Engineer: A proline in a target loop nestles between the nanobody's CDR1 and CDR3. The target is an AraC effector-binding domain-containing protein from Pseudomonadota.

Target sequence: MTLTIRTLPRMRLATMRHTGAYGHPGLTELWERFGSWCAANRLNDPRPKFYGFSHDDPACTPPEQCRYDAAVQIGVGLRTGPDVQVMDYEGGDYACMHFVGTGPEIAAAWAQMGAPGQIPDGWEWEPRAALEIYDEDFAVDPATGRFPCWLCIPVKRAR

Starting nanobody: EVQLVESGGGLVQPGGSLTLSCAASGFTIGINAVAWYRQAPGKKRELVAGIDMFYSTEYMDSVKGRFTISRDNAKNSVYLQMNSLRAEDTAVYYCATNPEELTDSGTVTSEELWGQGTLVTVSS

Predicted starting complex, target first:
Amino acid sequence: MTLTIRTLPRMRLATMRHTGAYGHPGLTELWERFGSWCAANRLNDPRPKFYGFSHDDPACTPPEQCRYDAAVQIGVGLRTGPDVQVMDYEGGDYACMHFVGTGPEIAAAWAQMGAPGQIPDGWEWEPRAALEIYDEDFAVDPATGRFPCWLCIPVKRAR
Amino acid sequence: EVQLVESGGGLVQPGGSLTLSCAASGFTIGINAVAWYRQAPGKKRELVAGIDMFYSTEYMDSVKGRFTISRDNAKNSVYLQMNSLRAEDTAVYYCATNPEELTDSGTVTSEELWGQGTLVTVSS
């Protein structure tokens, strides 16, 4: 498997956080609330990029303490409510795998990312949040529930 | 029980309008992409319009500007407003989605879910 290097720019993000086990039902409920908030604030046309930040490794952090942020890029002057925070995201480099599947299948895809030897030569892991990127090609097949996204582990140039 | 129920079909003259409804029970539509499909006699089922959890919409070319898909999460429903109807719009219309379910064993599954359909007939 060959991971693609992607570099994200600095961005101002609106975020909504879930604390608890990753996956259904917590993240499902989070994305429903966040999607509704985005639509109410006209952050859905044209379709923006969406991001998911997994701040904690479930192998090392108890499930009830894991933190996940759903995020969307915002401009200056957007007012947020009490459930949505503004984050000044610094950007960075990631080694990414293109995923096509359903929500239940995503855990196996993340496990594949963690296998030895996945990071390209010249790069090494860095302790930052893992990232899901929902780009311009994001679309959910309504009948099958399948969607594309990028699953990204944080990296830096090796010395 | 998890189901989708379509309603609002009927007989209408060319140029007329209908509103189709797709009501969900046993799960929350709000996290799911939902689409309307149609199937005319002797033809393949085709995607008509879709809407996702971010309220982004998509339409087949022949219905753009005439049909509008919308969702109302408070009513757990998705709608298809059909205007300027033509004879070629005659079909059984289905809504479909793919809800995730948490099983008693703690695993998460998902399967295609289709309504039974509602007939739209456009004739003079």

Analyst: Every structure here is modelled, and every verdict on binding is predicted from that model rather than measured. Numbering runs sequentially along each chain. Mutations are always in the nanobody, and each design is compared with the parent sequence, the best so far.

Engineer: What about G30I, A33S and Y55T? Gly30 grazes target Glu32, Ala33 rests on target Val140 and Pro142, and Tyr55 on target Ala39.

Analyst: Predicted binding is greatly reduced, with no reliable pose, so any reason is inference. Serine may be too polar for that nonpolar patch, and threonine lacks tyrosine's reach.

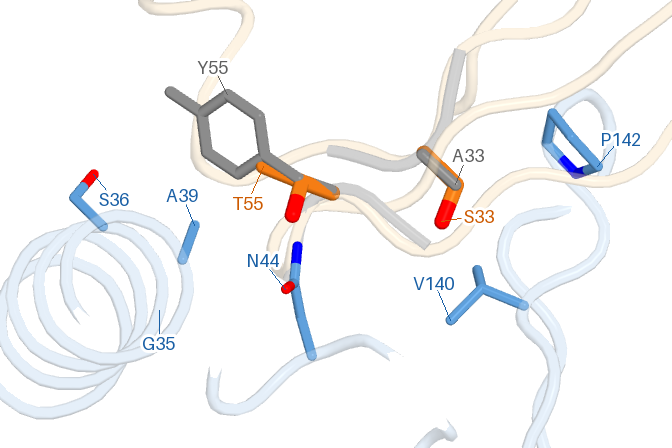
Y55T and A33S overlaid on the parent pose, old side chains gray and new orange, with target Ala39, Val140 and Pro142 blue. In every panel, a dashed line is a polar contact in that particular model; a bond that most other predictions lack is treated as absent in the text.

Engineer: And E100Q with S110N? Glu100 hydrogen-bonds to target Thr28, and both old residues touch target Pro104.

Analyst: This is a poorer predicted binder, and its contacts are uncertain. Either the lost charge or asparagine's bulk could be responsible.

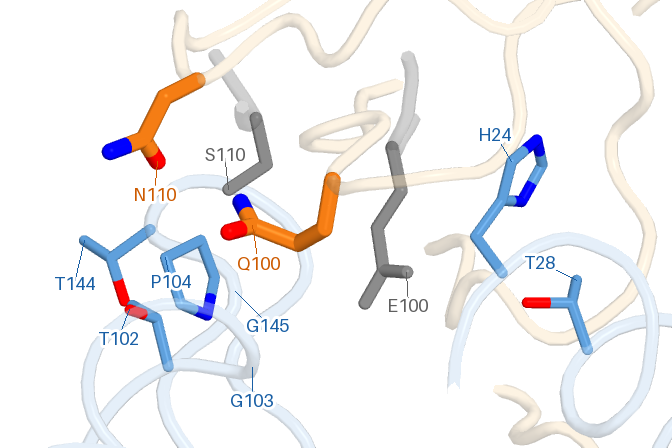
E100Q and S110N near target Thr28 and Pro104.

Engineer: M53Y and A96D? Met53 lies against target Trp31, while Ala96 skims target Pro142 and Ala143.

Analyst: The modelled interaction gets much weaker. Aspartate may be costly to bury beside those nonpolar residues, or tyrosine may fit badly.

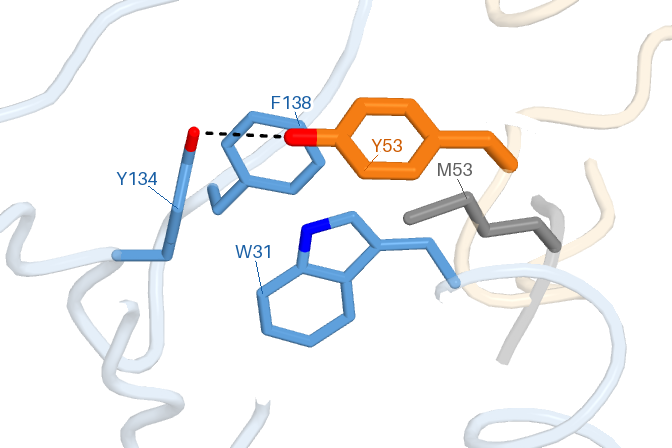
M53Y near target Trp31, Tyr134 and Phe138.

Engineer: Take V34T, S56N and N98L. Val34 brushes target Pro142, and Ser56 hydrogen-bonds to target Asn44's backbone. Asn98 hydrogen-bonds to the target backbone at Pro142, Ala143 and Thr144.

Analyst: The design is far inferior by the score. The bond to target Pro142 uses only backbone atoms, but leucine's side chain cannot hydrogen-bond, which may loosen the hold on that loop.

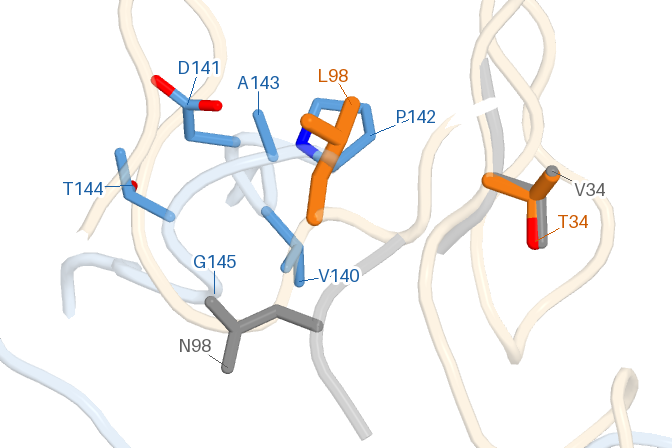
N98L and V34T overlaid on the parent pose, beside target Val140 through Gly145.

Engineer: What of A33G and L102D? Ala33 meets target Val140 and Pro142, and Leu102 leans on target His24.

Analyst: It is a much poorer predicted binder. Glycine removes a methyl group and aspartate replaces a hydrophobic side chain, so both contacts may suffer.

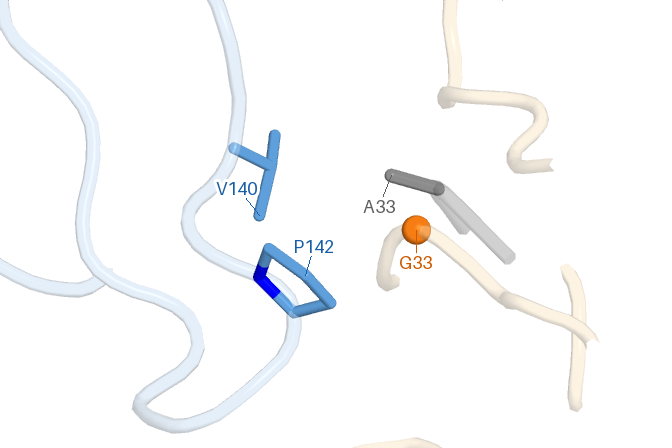
A33G beside target Val140 and Pro142.

Engineer: G30S, P99L and E112V? Gly30 just reaches target Glu32, Pro99 has no lasting contact, and Glu112 lies against target Ala143 and Thr144.

Analyst: Predicted binding is sharply reduced. Losing proline could reshape CDR3, and valine may be too short to replace glutamate.

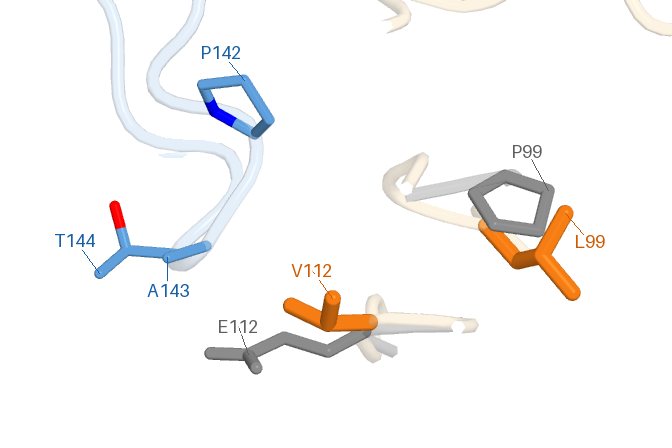
E112V and P99L with target Pro142, Ala143 and Thr144.

Engineer: Consider I31N, F54M and A96F. Ile31 touches target Thr28 and Glu32. Phe54 sits against target Trp31, Gly35 and Phe50, its backbone bonding to target Asn44. Ala96 skims the target's Pro142 loop.

Analyst: The modelled interaction becomes far weaker. Methionine may fill the aromatic site poorly, while a ring at binder position 96 could crowd the loop.

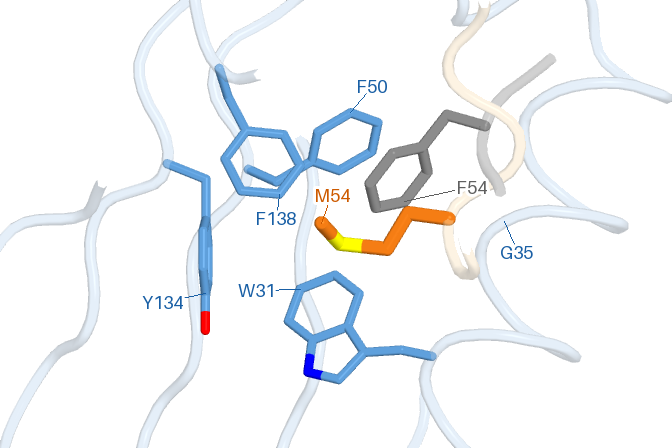
F54M near target Trp31, Gly35 and Phe50.

Engineer: How about N98L with S110G? Asn98 bonds along the target's Pro142 loop, and Ser110 touches target Pro104.

Analyst: That is far inferior by the score. Both designs containing N98L fare badly, hinting that the amide matters, though neither isolates it.

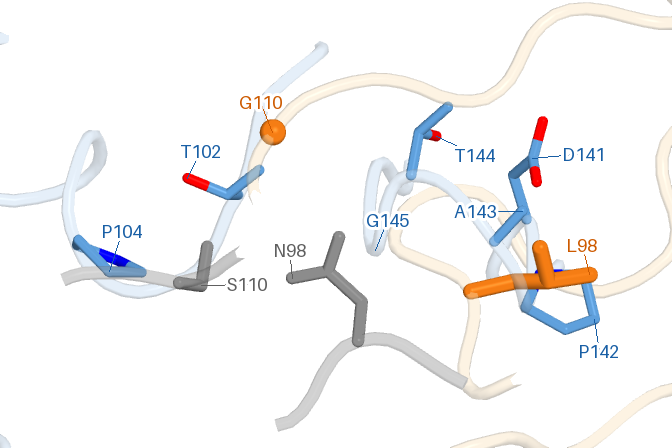
N98L and S110G overlaid on the parent pose, with target Pro104 and Asp141 through Gly145.

Engineer: D52G, F54M and L102I? Asp52 forms a salt bridge with target Arg47, Phe54 contacts target Trp31 and Phe50, and Leu102 meets target His24.

Analyst: Predicted binding is heavily reduced. Giving up a charge pair and an aromatic ring together probably undermines CDR2.

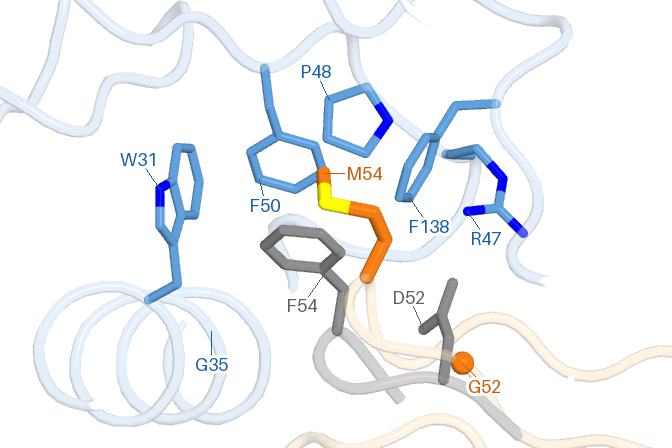
F54M and D52G overlaid on the parent pose, with target Trp31, Arg47 and Phe50.

Engineer: And G30S, I31S and E112V? Gly30 grazes target Glu32, Ile31 covers target Thr28 and Glu32, and Glu112 meets target Ala143 and Thr144.

Analyst: They make a much poorer predicted binder. Serine may cover less of the target helix than isoleucine, and valine may again lose the loop contact.

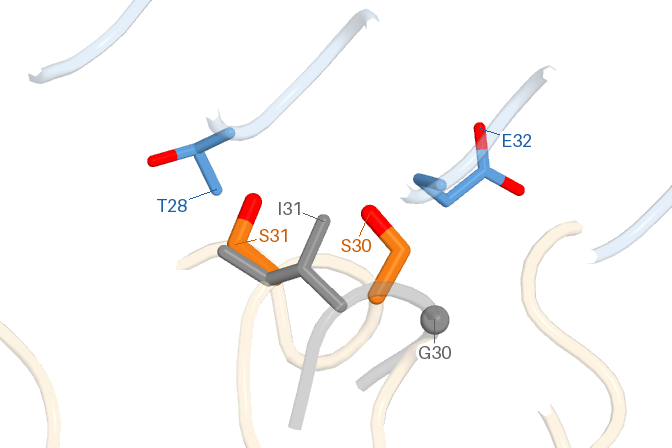
I31S and G30S beside target Thr28 and Glu32.

Engineer: A35L, E100N and L102Y? Ala35 touches target Pro142, Glu100 target Thr28 and Pro104, and Leu102 target His24.

Analyst: The modelled interaction gets much weaker. Leucine could crowd the target's Pro142, while the shorter asparagine might miss glutamate's partners.

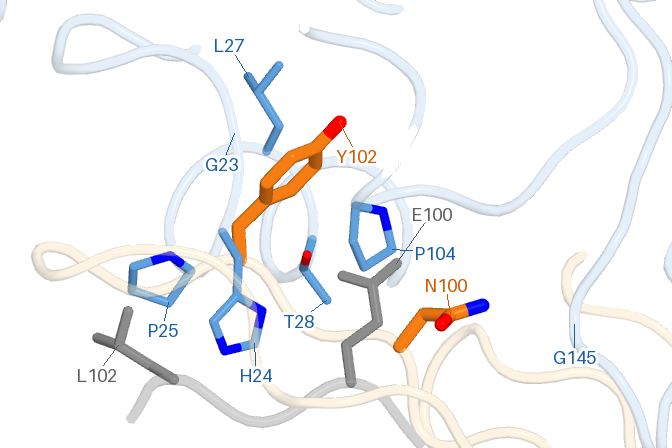
L102Y and E100N overlaid on the parent pose, near target His24, Thr28 and Pro104.

Engineer: What about M53F and E58T? Met53 lies against target Trp31, and Glu58 makes no consistent contact.

Analyst: Predicted binding is improved, and this becomes the parent sequence. Phe53 touches target Trp31 and Phe138, while binder Phe54 trades target Trp31 for Cys38. Aromatic packing may help, but so may E58T, in a way the contacts don't explain.

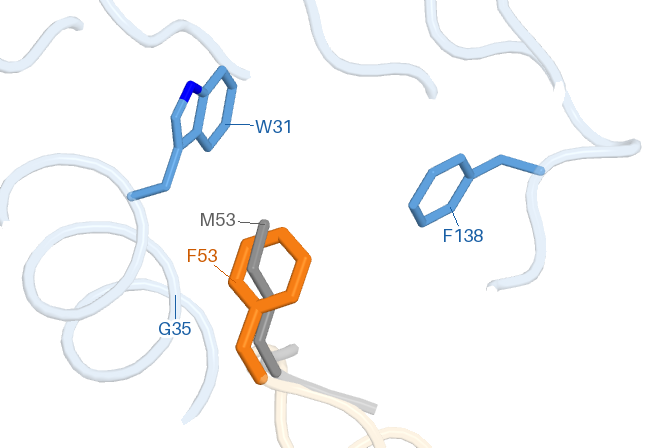
M53F near target Trp31, Gly35 and Phe138.

Engineer: Take G30S, I31T and F53M. Gly30 grazes target Glu32, Ile31 now touches target Thr28, Trp31 and Glu32, and Phe53 meets target Trp31 and Phe138.

Analyst: The design is superior by the score and becomes the parent sequence, keeping E58T. Ser30 hydrogen-bonds to target Glu32, Thr31 retains target Thr28 and Glu32, and Met53 makes only glancing contacts. Binder Phe54 returns from target Cys38 to Trp31, binder Glu100 gains target His24, and binder Ser56 loses its bond to target Asn44. Small hydroxyl side chains plausibly suit the target glutamate, although G30S also appears in two much poorer designs, so its partners seem to matter.

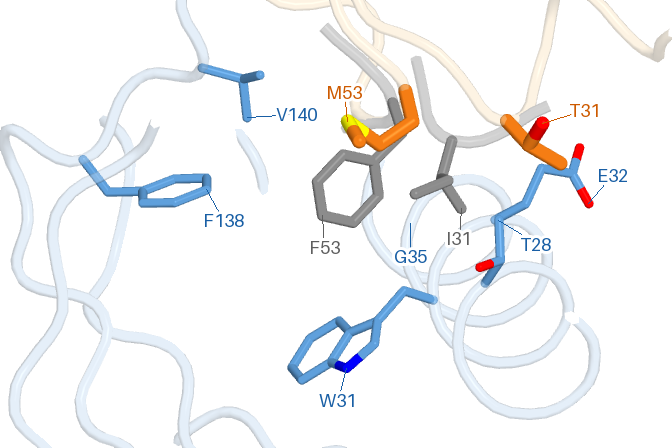
F53M and I31T near target Thr28, Trp31 and Glu32.

Engineer: E100V with E112V? Glu100 touches target His24 and Pro104, with a backbone hydrogen bond to the histidine. Glu112 meets target Ala143 and Thr144.

Analyst: Predicted binding is greatly reduced, and no dependable pose emerges. Short, branched valines probably cannot span the distances that glutamates do.

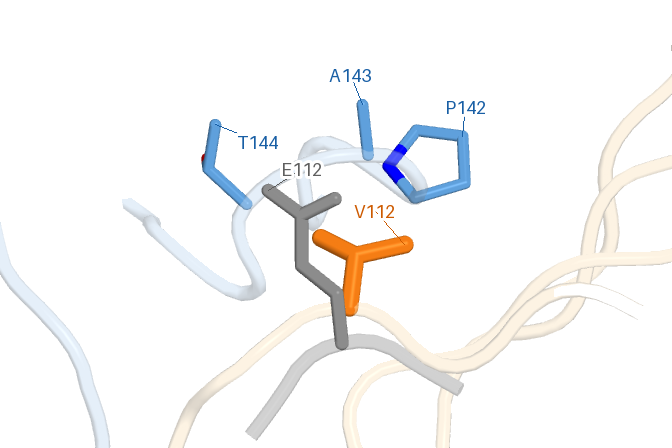
E112V beside target Ala143 and Thr144.

Engineer: How about A33G, T97L and N98E? All three old residues face the target's Pro142 loop: Ala33 rests on it, Thr97 brushes it and Asn98 hydrogen-bonds to it.

Analyst: This is a far poorer predicted binder. Glutamate cannot donate hydrogen bonds as asparagine's amide does, and the missing methyl group may add to the cost.

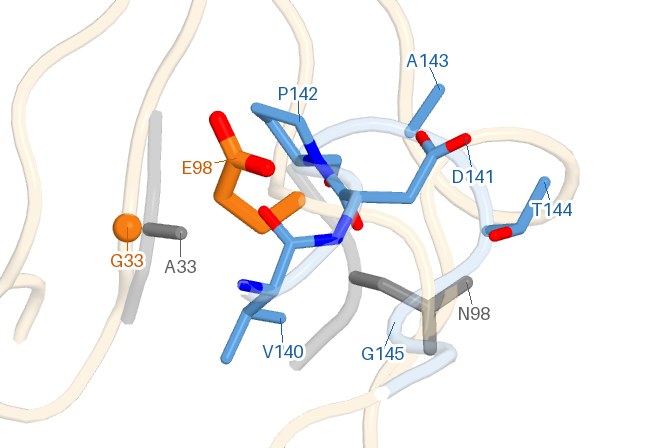
N98E and A33G overlaid on the parent pose, with target Val140 through Gly145.

Engineer: S56R, N98Y and L102T? Ser56 now hydrogen-bonds to target Arg47, Asn98 holds the same loop, and Leu102 only skims target His24 and Pro25.

Analyst: The modelled interaction gets far weaker. The new arginine could repel the target's, and tyrosine may be too large for asparagine's place.

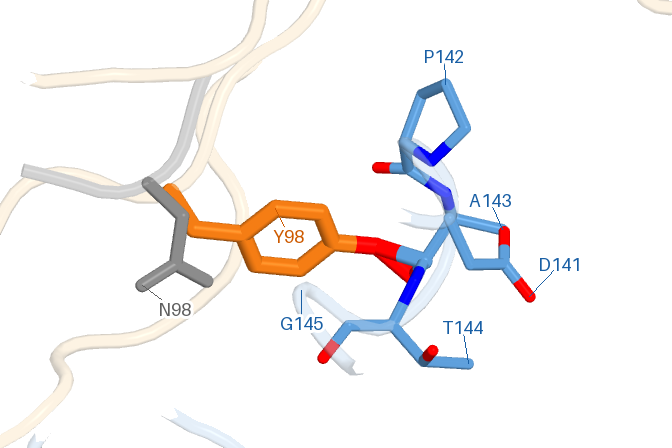
N98Y beside target Asp141 through Gly145.

Engineer: Consider S30H, M53F and E100N. Ser30 bonds to target Glu32, Met53 grazes target Gly35, Ser36 and Val140, and Glu100 meets target His24 and Pro104.

Analyst: By the score, it is far inferior. Since M53F features in an earlier improvement, suspicion falls more on losing the serine hydroxyl or shortening the glutamate.

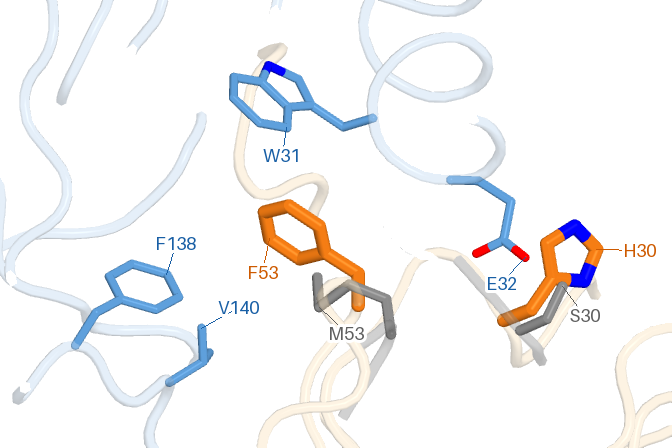
M53F and S30H near target Trp31, Glu32 and Phe138.

Engineer: And S110T with E112D? Ser110 touches target Pro104, and Glu112 target Ala143 and Thr144.

Analyst: Predicted binding is sharply reduced, although both mutations are conservative. Hydroxyl and charge both survive, which suggests that size or reach matters.

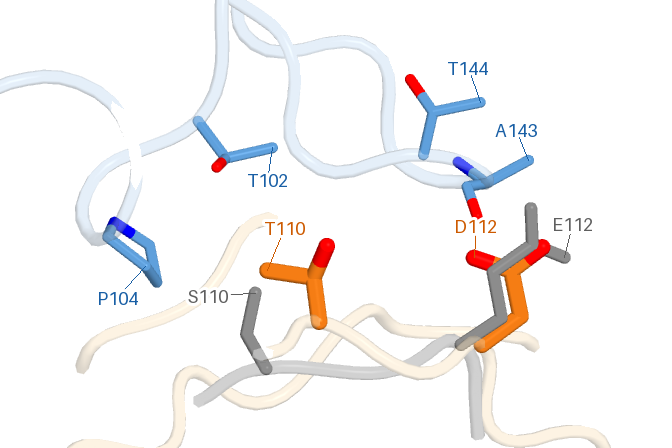
E112D and S110T with target Pro104, Ala143 and Thr144.

Engineer: Which design is best overall?

Analyst: The one carrying G30S, I31T and E58T, a far better predicted binder than the start, with a confidently modelled interface.

Its sequence: EVQLVESGGGLVQPGGSLTLSCAASGFTISTNAVAWYRQAPGKKRELVAGIDMFYSTTYMDSVKGRFTISRDNAKNSVYLQMNSLRAEDTAVYYCATNPEELTDSGTVTSEELWGQGTLVTVSS

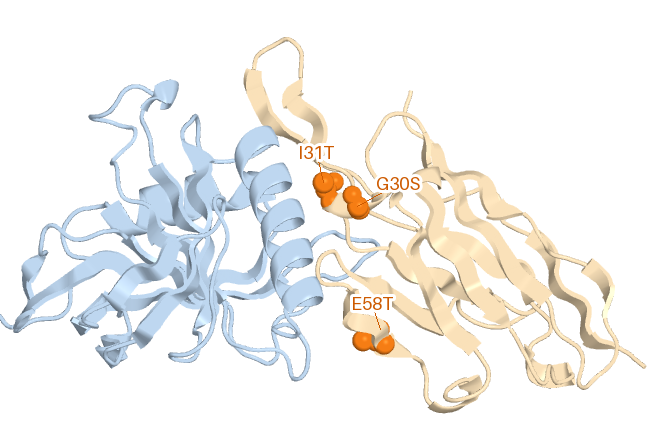
The final complex, target pale blue and binder pale orange, with side chains that differ from the start as orange spheres.

Engineer: So what does this target want from a binder?

Analyst: The mutations come in groups, so individual preferences are inferred. At the target's Pro142 loop, the predictions favor binder Asn98 for hydrogen bonds to the backbone, small Ala33 and Ala35 for close packing, and Glu112 and Trp114 alongside. In CDR2, they favor aromatic Phe54 against target Trp31 and Phe50, with acidic Asp52 and small, polar Ser56 facing target Arg47.

They also favor binder Ser30 and Thr31 beside target Glu32, long Glu100 by target His24 and Pro104, and compact Ser110 against that proline. Binder position 53 appears to accept methionine or phenylalanine. The predictions disfavor designs that replace binder Asn98 or Phe54, shorten binder Glu100 or Glu112, or crowd the target's Pro142 loop.